# Reshaping a nanobody against RutF

The starting design is a nanobody that sits against the bacterial FMN reductase RutF, using all three of its binding loops (CDRs) and part of its framework.

Target sequence: MRLQTEFRNAMAKMGSAVSVITTDGPAGKYGFTASAVCSVTDQPPTLLVCMNRNSFANPHFKLNGTLCVNVLSGNHRDLSGIFASATLRSEQRFIHDSWQVLASGAPVLNSAIANFDCTIHEFHEVGSHTVFYCQVQAVRISESTCGLIYFNRRYHDLDG

Starting nanobody: DVQLVESGGGLVQAGGSLRLSCAASGFTINDYQMYWGRQAPGKGREWVSGIVSGSDDTAYASSVKGRFTISRDNAKNTLYLQMNNLKPEDTALYYCAKPNYPGAVGSGRGPELYWGQGTQVTVSS

In silico complex, binder last:
């Protein structure tokens, strides 16, 4: 078995929160479903997001310079699929829920269990992906305790 | 001082081509995201295209994709917009723009932009 395949199989065992990552600005409004989000530091509050370089939206994120991490709940399985779809246009994705704007201009999902509204501080290319280093400008937290987890290549609800 | 000076506009028949130039001074063009925008008579300013700092990654408004190409020449510190298969609806004052900082800082819709004075493109039918 090739290391690349072994790597993907092993990564499937690391349960991860599912988020919709969004942007808006001069280059337009876009979003995608991701689990590759990680806290970096809180001085200043900083997270990273990994995005496929071949995604149509990749240069739009770079050119807008903003993003929001919208952490999904167990009720968002359909929304997760909409923002992972290869065939839906950007406008068609955003009509499926309610959004606001905080500090950066990026769309903020009202129904998310948490939102990290960010500016993209810098980014680096690593193989097939861009790593965005994002400084958090505003946060929203829901009272909901039902998270959506991707584990073993399936969605799971996680009650807190 | 930061300056952006657009040139290369003019009158062209539909189906024709123009290349716009944006000569930048007071900063290194490759260190910044760079944009083209346009404003048609009686309309607001719209984004046309962008090129990512330090790379060849580009994006285009859907109305111009496949017809327009953004590029830059770092040795000349100049941004370009190659416009092919021009249509009457492309008639507008074209501007290049630079954000104040790498990435977006502050509030509202994306980065604050410094715009040039513009160059007029008129496409006759």
């Amino acid at each position: 078995m090739r290391l690349q395949t072994e790597f993907r199989n092993a990564m499937a065992k690391m349960g991860s929160a599912v988020s919709v990552i969004t942007t808006d600005g001069p280059a337009g409004k876009y979003g995608f479903t991701a689990s590759a989000v990680c806290s970096v530091t809180d001085q200043p509050p900083t997270l990273l997001v990994c995005m496929n370089r071949n995604s149509f939206a990749n240069p739009h994120f770079k050119l807008n310079g903003t993003l929001c991490v919208n952490v999904l709940s167990g009720n968002h399985r359909d929304l997760s699929g909409i923002f992972a779809s290869a065939t839906l246009r950007s406008e068609q994705r955003f009509i499926h829920d309610s959004w606001q704007v905080l500090a950066s201009g990026a769309p903020v999902l009202n129904s998310a269990i948490a939102n990290f509204d960010c500016t993209i501080h810098e980014f680096h290319e690593v193989g097939s992906h861009t790593v965005f280093y994002c400084q958090v400008q505003a946060v929203r937290i829901s009272e909901s305790t039902c998270g959506l987890i991707y584990f073993n290549r399936r969605y799971h609800d996680l009650d807190g | 001082d930061v300056q952006l000076v657009e040139s290369g506009g003019g009158l062209v028949q539909a189906g024709g081509s123009l290349r716009l130039s944006c000569a930048a001074s007071g900063f290194t063009i490759n260190d910044y995201q760079m944009y083209w925008g346009r404003q048609a008579p009686g309309k607001g300013r719209e984004w046309v295209s962008g090129i990512v700092s330090g790379s060849d990654d580009t994006a285009y408004a859907s109305s111009v994709k496949g017809r327009f190409t953004i590029s830059r020449d770092n040795a000349k510190n100049t941004l370009y917009l190659q416009m092919n298969n021009l249509k009457p609806e492309d008639t507008a004052l074209y501007y290049c723009a630079k954000p104040n900082y790498p990435g977006a800082v502050g509030s509202g819709r994306g980065p604050e932009l410094y715009w040039g004075q513009g160059t007029q493109v008129t496409v006759s039918s």

Every structure and binding outcome here comes from computation, not experiment. Residues are numbered sequentially along each chain, without an antibody numbering scheme.

The site centres on a helical stretch of the target that carries Pro59, His60, Lys62 and Leu63. The binder's Gln33 and Tyr35 in CDR1 gather around it, along with Val52, Asp57 and Ala59 in CDR2. Framework Trp47 covers a target loop at Pro26 and Ala27, while CDR3 reaches toward target Gly65 and Ala103. Each round makes substitutions in the working design, the best one so far.

## Round 1

Glycine 50 in CDR2 grazes target Leu63, and glycine 108 in CDR3 forms backbone hydrogen bonds with target Ala103 and Gly105. Is the binder improved by changing glycine 50 to proline and glycine 108 to tyrosine?

Result: It appears not; predicted binding worsens sharply. No reliable pose emerges, so contacts cannot explain the loss. Proline may distort the backbone, or tyrosine may lack room.

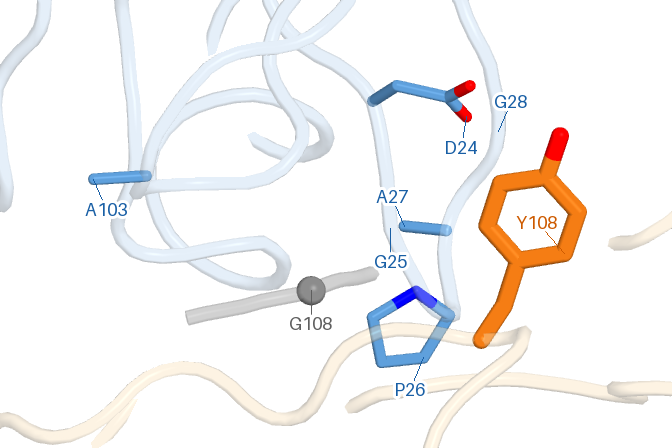
Glycine 108 to tyrosine near target Pro26, Ala27 and Ala103, with the old residue gray, the new one orange and the target blue. Each close-up shows one of several predicted models, with close polar atoms joined by dashes; the description keeps to bonds found in a majority of the models.

## Round 2

Tyrosine 35 rests against target Pro26 and Leu63 and hydrogen-bonds to the Leu63 backbone. Valine 52 nestles among target Lys62, Leu63 and Phe123. What does changing tyrosine 35 to isoleucine and valine 52 to methionine do to affinity?

Result: It lowers predicted affinity greatly, and the binder cannot be placed with confidence. Isoleucine lacks tyrosine's reach and hydroxyl, and methionine may be too long for the space.

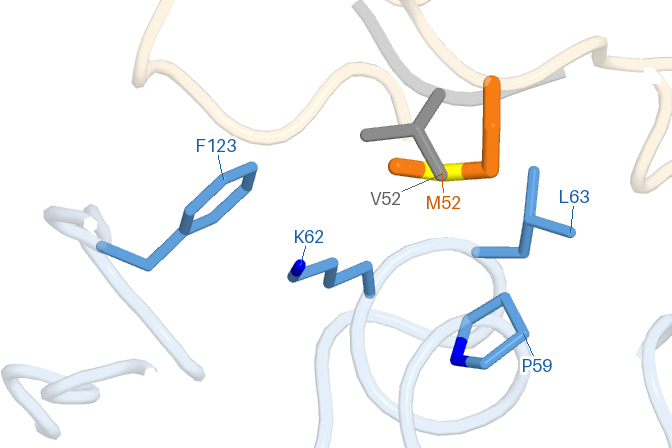
Valine 52 to methionine beside target Lys62, Leu63 and Phe123.

## Round 3

In CDR3, valine 105 has no lasting target contact, while glycine 108 bonds to the backbone of target Ala103 and Gly105. Is changing valine 105 to arginine and glycine 108 to proline predicted to improve on the working design?

Result: Yes, by a large margin, and this becomes the working design. Arg105 lies against target His121, and Pro108 trades the old bonds for contact with target Thr119. Binder Gly106 gains a backbone hydrogen bond with target Ile120. Proline may set the loop against this strand, though either substitution could be responsible.

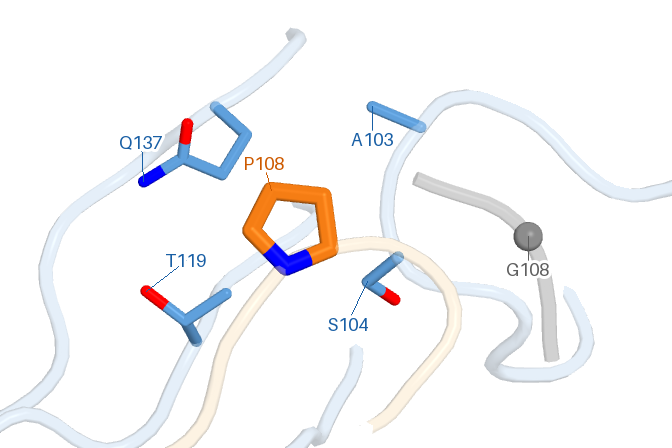
Glycine 108 to proline near target Ala103, Thr119 and Gln137.

## Round 4

Glutamine 33 hydrogen-bonds to the backbone of target Lys62 and touches Leu63. Aspartate 57 forms a salt bridge with that lysine, though it also sits near the target's negative Glu125. Does changing glutamine 33 to phenylalanine and aspartate 57 to glycine improve the binder?

Result: Apparently not; modelled binding is much weaker. Phe33 meets target Lys62, Leu63 and Phe123, while Gly57 only brushes target Pro59. The added nonpolar contact probably cannot repay the lost hydrogen bond and salt bridge.

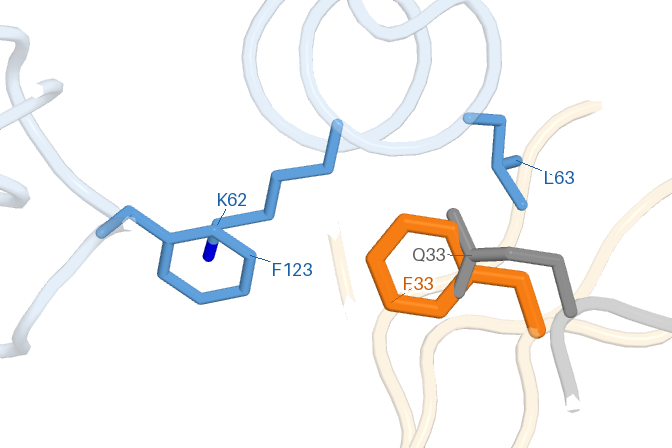
Glutamine 33 to phenylalanine beside target Lys62, Leu63 and Phe123.

## Round 5

Glutamine 33 holds the backbone of target Lys62, and proline 111 in CDR3 now only skims target Pro26. How does affinity respond to changing glutamine 33 to asparagine and proline 111 to glutamine?

Result: Predicted affinity rises, and both substitutions carry forward. Asn33 keeps glutamine's contacts, while Gln111 leans on target Pro26 and hydrogen-bonds to the Asn64 backbone. Binder Ala104 gains contact with target Lys62, and binder Gly106 bonds to target Gly65, although the contact with target Thr119 goes. The extra hydrogen bonding plausibly helps.

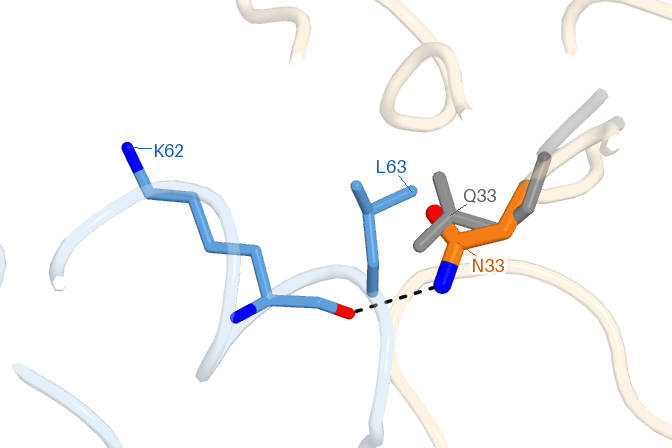
Glutamine 33 to asparagine beside target Lys62 and Leu63.

## Round 6

Threonine 58 in CDR2 lightly touches target Pro59, as serine 107 in CDR3 does target Ser104 and Thr119. Would changing threonine 58 to proline and serine 107 to threonine be a predicted improvement?

Result: No, a step backward. Both new residues stay peripheral. Binder Val52 gains target Pro59, while binder Pro108 loses a contact it had with target Gln137. These small shifts do not clearly explain the decline.

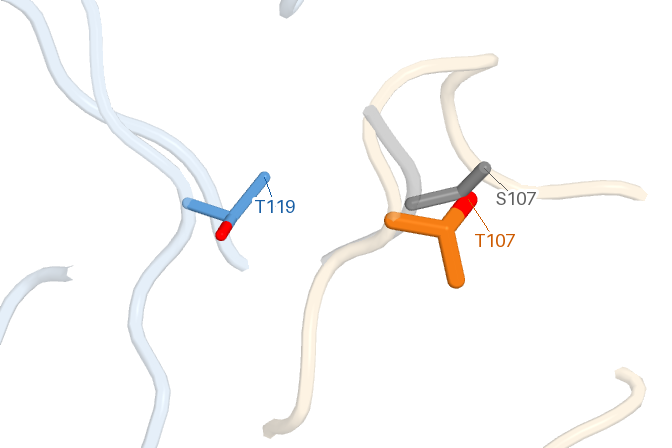
Serine 107 to threonine near target Thr119.

## Round 7

Tyrosine 101 in CDR3 makes no consistent target contact, whereas glycine 106 forms backbone hydrogen bonds with target Gly65 and Ile120. Is the binder improved by changing tyrosine 101 to glycine and glycine 106 to alanine?

Result: It appears not; predicted binding is about the same, and the working design stays. Ala106 touches target Asn64 but drops those bonds, and binder Ala104 and Pro108 lose contacts. Gains may compensate: binder Asn33 bonds to the backbone of target Leu63, and binder Leu113 reaches target Pro26.

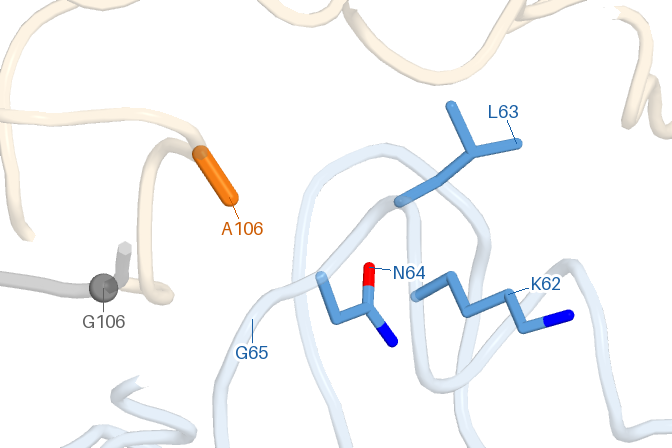
Glycine 106 to alanine near target Asn64 and Gly65.

## Round 8

Isoleucine 51 in CDR2 scarcely reaches target Leu63, and glycine 106 bonds to target Gly65 and Ile120. What does changing isoleucine 51 to valine and glycine 106 to leucine do to affinity?

Result: It lowers computed affinity. Val51 remains marginal, and Leu106 rests on target Gly65 without the backbone bonds. CDR3 also loses contacts with target Lys62 and Gln137, suggesting that a bulky side chain props the loop away.

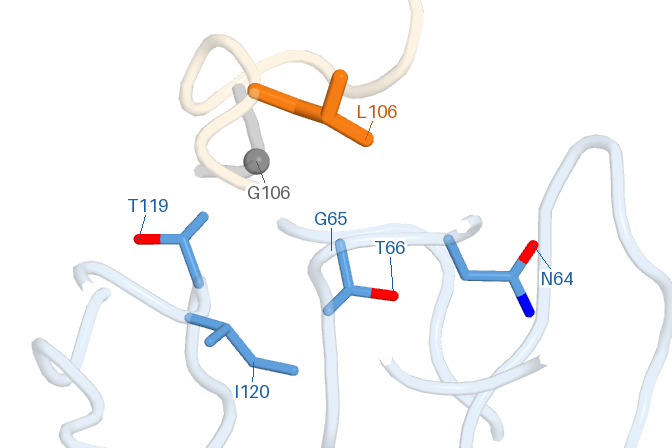
Glycine 106 to leucine near target Gly65, Thr119 and Ile120.

## Round 9

Asparagine 33 bonds to the backbone of target Lys62, and glycine 110 in CDR3 grazes target Ala103 and Ser104. Is changing asparagine 33 to aspartate and glycine 110 to serine expected to beat the working design?

Result: No, it is a large predicted step backward. Asp33 still touches target Leu63 but loses the hydrogen bond, likely because aspartate cannot donate one to a backbone carbonyl. Ser110 finds no stable partner, and CDR3 loses its bond to target Ile120, so both substitutions may contribute.

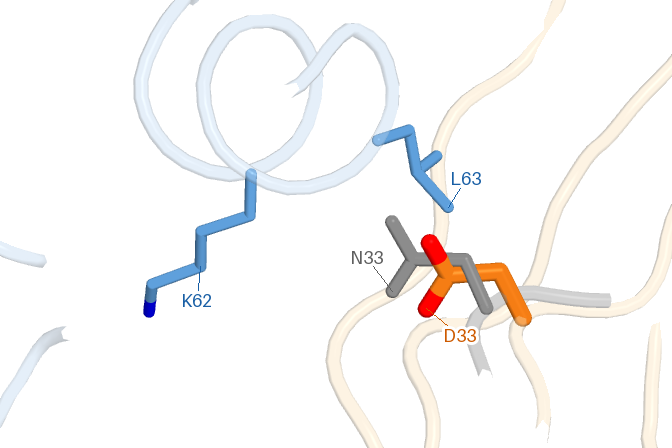
Asparagine 33 to aspartate beside target Lys62 and Leu63.

## Round 10

Arginine 105 lies along target His121, and proline 108 meets target Gln137. Does changing arginine 105 to glutamate and proline 108 to arginine improve the binder?

Result: It seems not; predicted binding worsens. Glu105 hydrogen-bonds to target His121, Arg108 touches target Thr119, and binder Arg109 gains contacts too. However, binder Gly106 loses its backbone bonds to target Gly65 and Ile120. How the loop sits may matter more than what its side chains gain.

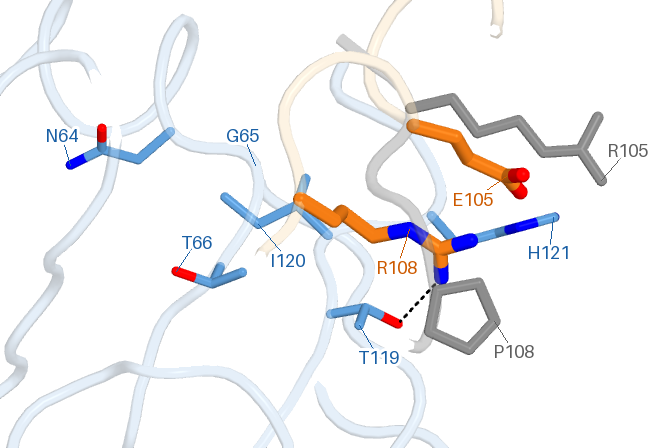
Arginine 105 to glutamate and proline 108 to arginine near target Thr119, Ile120 and His121.

## Round 11

Valine 52 and CDR3's alanine 104 both contact target Lys62 and Phe123, and the valine also meets target Leu63. What happens to affinity on changing valine 52 to isoleucine and alanine 104 to leucine?

Result: Predicted affinity falls steeply. Ile52 exchanges target Phe123 for Pro59, and Leu104 exchanges target Lys62 for Glu122. Enlarging both side chains may overfill the patch they share.

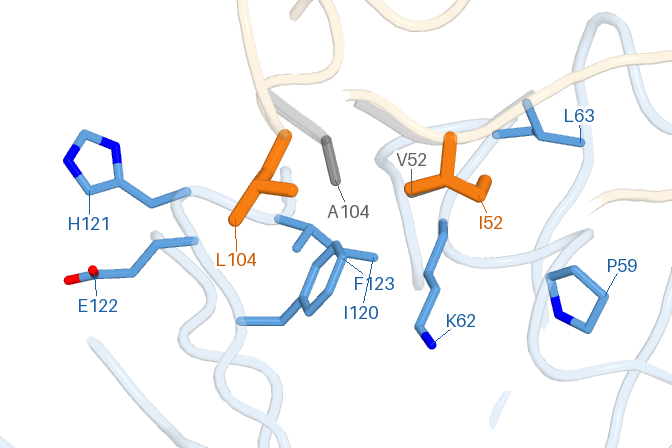
Valine 52 to isoleucine and alanine 104 to leucine around target Lys62, Glu122 and Phe123.

## Round 12

Valine 52 sits against target Lys62, Leu63 and Phe123, and alanine 59 against target Pro59 and His60. Is changing valine 52 to phenylalanine and alanine 59 to tyrosine a predicted improvement?

Result: No, a major step backward. There is no dependable pose to inspect, but aromatic rings may not fit where CDR2 approaches the target helix.

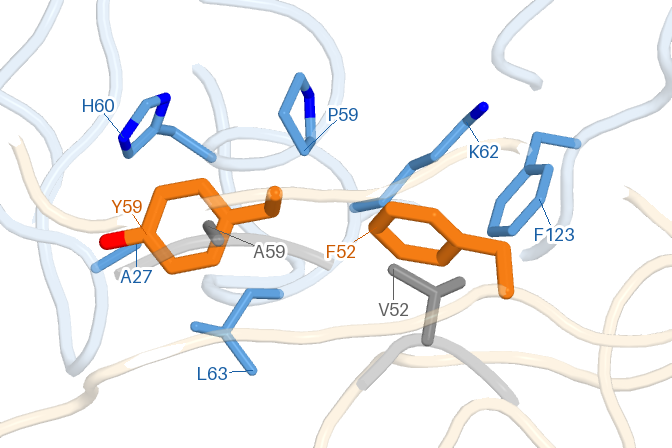
Valine 52 to phenylalanine and alanine 59 to tyrosine near target Pro59, His60 and Leu63.

## Round 13

Alanine 104 touches target Lys62 and Phe123, while glycine 106 bonds to the backbone of target Gly65 and Ile120. Is the binder improved by changing alanine 104 to valine and glycine 106 to alanine?

Result: It appears so; predicted binding strengthens, giving a new working design. Val104 keeps alanine's partners and adds target Ile120. Ala106 rests on target Gly65 without the backbone bonds. Binder Gln111 moves its hydrogen bond to target Leu63, and binder Leu113 meets target Pro26. Since Ala106 belonged to a neutral pair in round 7, a snugger fit by valine is a plausible cause, though it is not isolated.

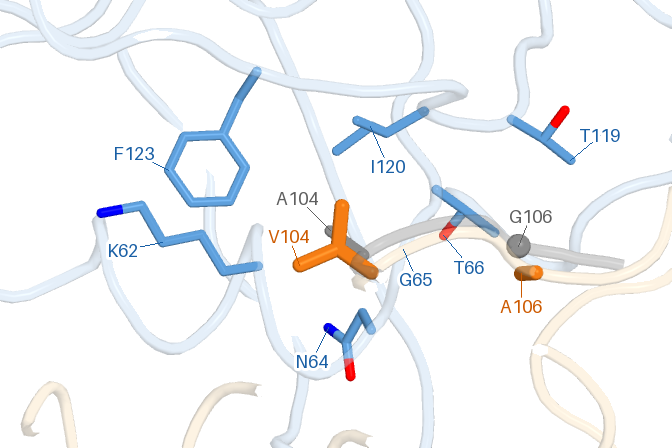
Alanine 104 to valine and glycine 106 to alanine near target Lys62, Gly65, Ile120 and Phe123.

## Round 14

Tyrosine 35 spans target Pro26 and Leu63, bonding to the latter's backbone, and valine 52 contacts target Lys62 and Leu63. What does changing tyrosine 35 to isoleucine and valine 52 to tryptophan do to affinity?

Result: It greatly lowers modelled affinity. The pose shifts, with Trp52 covering target Pro59, Lys62 and Leu63 while Ile35 loses regular contact. Despite new contacts elsewhere, binder Asn33 lets go of the helix and binder Trp47 leaves target Ala27. The central anchors seem to be dislodged.

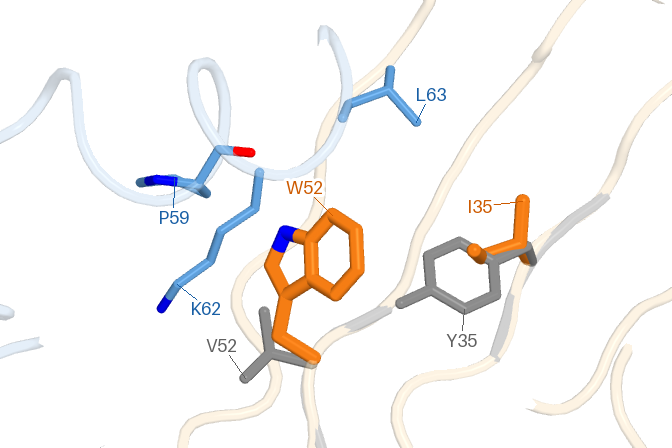
Tyrosine 35 to isoleucine and valine 52 to tryptophan with target Pro59, Lys62 and Leu63.

## Round 15

Asparagine 33 bonds to the backbone of target Lys62 and touches Leu63, while leucine 113 in CDR3 leans on target Pro26. Would changing asparagine 33 to tyrosine and leucine 113 to valine be expected to improve the working design?

Result: No, the prediction is far worse, with no trustworthy pose. As in round 4, a ring replaces the amide at position 33, which probably costs a hydrogen bond. The shorter valine may also lose its reach.

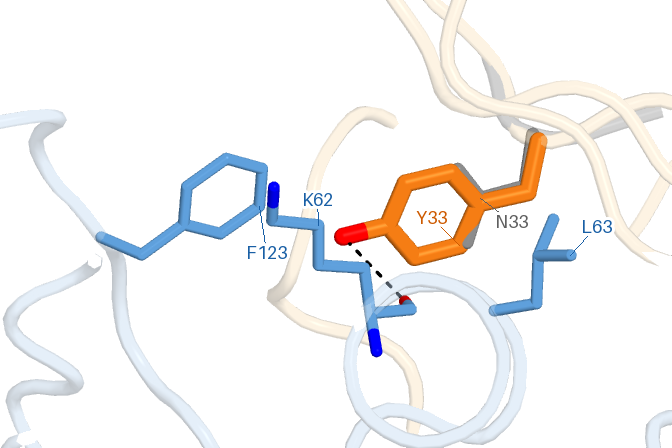
Asparagine 33 to tyrosine beside target Lys62, Leu63 and Phe123.

## Round 16

In CDR3, arginine 109 skims target Ala103 and Ser104. Glutamine 111 fits against target Pro26 and Asn64 and bonds to the Leu63 backbone. Does changing arginine 109 to tryptophan and glutamine 111 to arginine improve the binder?

Result: Apparently not; computed binding is much weaker. Trp109 hardly engages, while Arg111 keeps target Pro26 and bonds to the Asn64 backbone. Binder Ala59, Ala106 and Leu113 each lose a contact, hinting that the larger residues unsettle the wider fit.

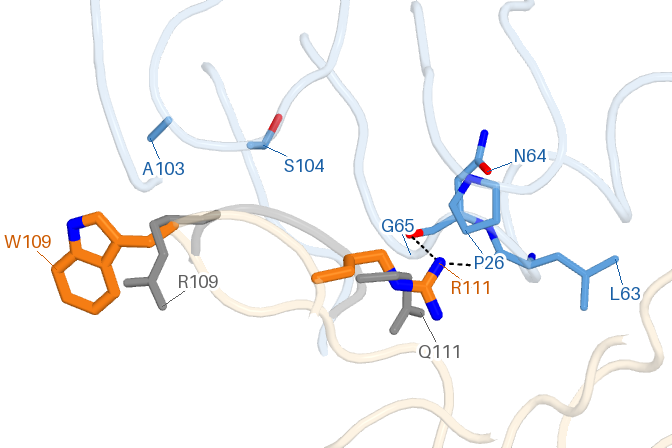
Arginine 109 to tryptophan and glutamine 111 to arginine near target Pro26, Asn64 and Ala103.

## Round 17

Glycine 50 just reaches target Leu63, and glycine 110 brushes target Thr66 and Ser104. How does changing glycine 50 to proline and glycine 110 to serine affect affinity?

Result: Predicted affinity drops sharply, and no convincing pose is found. Each substitution has appeared in another badly scoring pair. Glycine's small size or flexibility may matter at either site, but neither is tested alone.

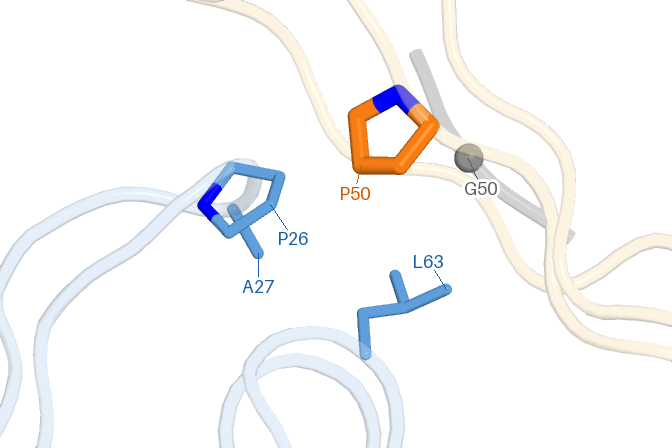
Glycine 50 to proline near target Pro26, Ala27 and Leu63.

## Round 18

Valine 52 presses against target Lys62 and Leu63, while arginine 109 lies at the fringe by target Ala103 and Ser104. Is changing valine 52 to serine and arginine 109 to histidine predicted to be an improvement?

Result: No, a large step backward. His109 is as peripheral as arginine, but Ser52 now only grazes valine's partners. The loss of nonpolar contact at the helix is the likelier cause.

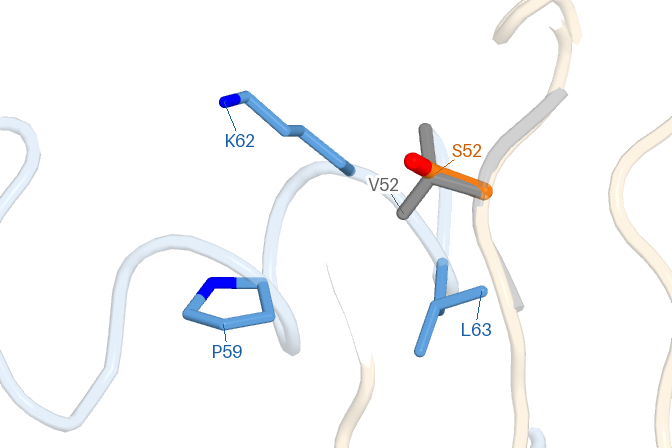
Valine 52 to serine near target Pro59, Lys62 and Leu63.

## What RutF wants from a binder

The best design comes from round 13 and is predicted to bind far better than the start, with a confidently modelled interface. It carries Arg105 and Pro108 from round 3, Asn33 and Gln111 from round 5, and Val104 and Ala106 from round 13.

Final nanobody: DVQLVESGGGLVQAGGSLRLSCAASGFTINDYNMYWGRQAPGKGREWVSGIVSGSDDTAYASSVKGRFTISRDNAKNTLYLQMNNLKPEDTALYYCAKPNYPGVRASPRGQELYWGQGTQVTVSS

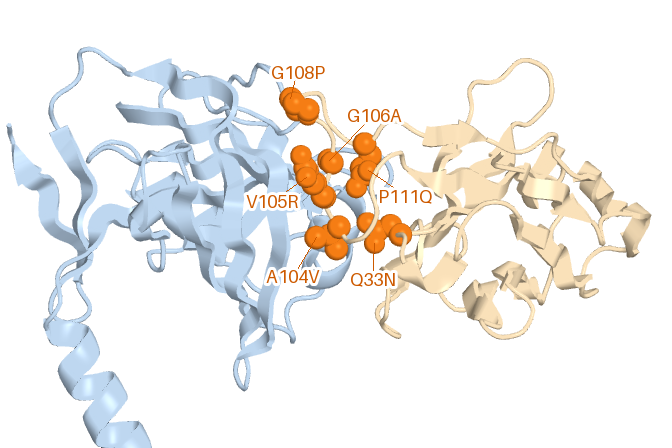
The final complex, with the target pale blue, the binder pale orange and side chains that differ from the start as orange spheres.

The predictions favor hydrogen-bond donors aimed at the backbone of target Lys62 and Leu63, supplied by the binder's Asn33, Tyr35 and Gln111. Around these, they favor compact nonpolar side chains: binder Val52 and Ala59 against the helix, and Val104 between target Lys62, Ile120 and Phe123. Binder Asp57 adds salt bridges to target Arg53 and Lys62, while binder Tyr35, Trp47, Gln111 and Leu113 surround target Pro26. Along the target's strands, the favored CDR3 pairs Arg105 with Pro108 and keeps position 106 small.

Because substitutions come in pairs, advice about single positions is an inference. Even so, the predictions argue against a ring or an acid at binder position 33, against giving up Tyr35, Gly50 or Gly110, and against leucine-sized bulk at 104 or 106. Above all, they favor keeping valine at 52, since every variant that replaces it, with something larger or smaller, fares far worse.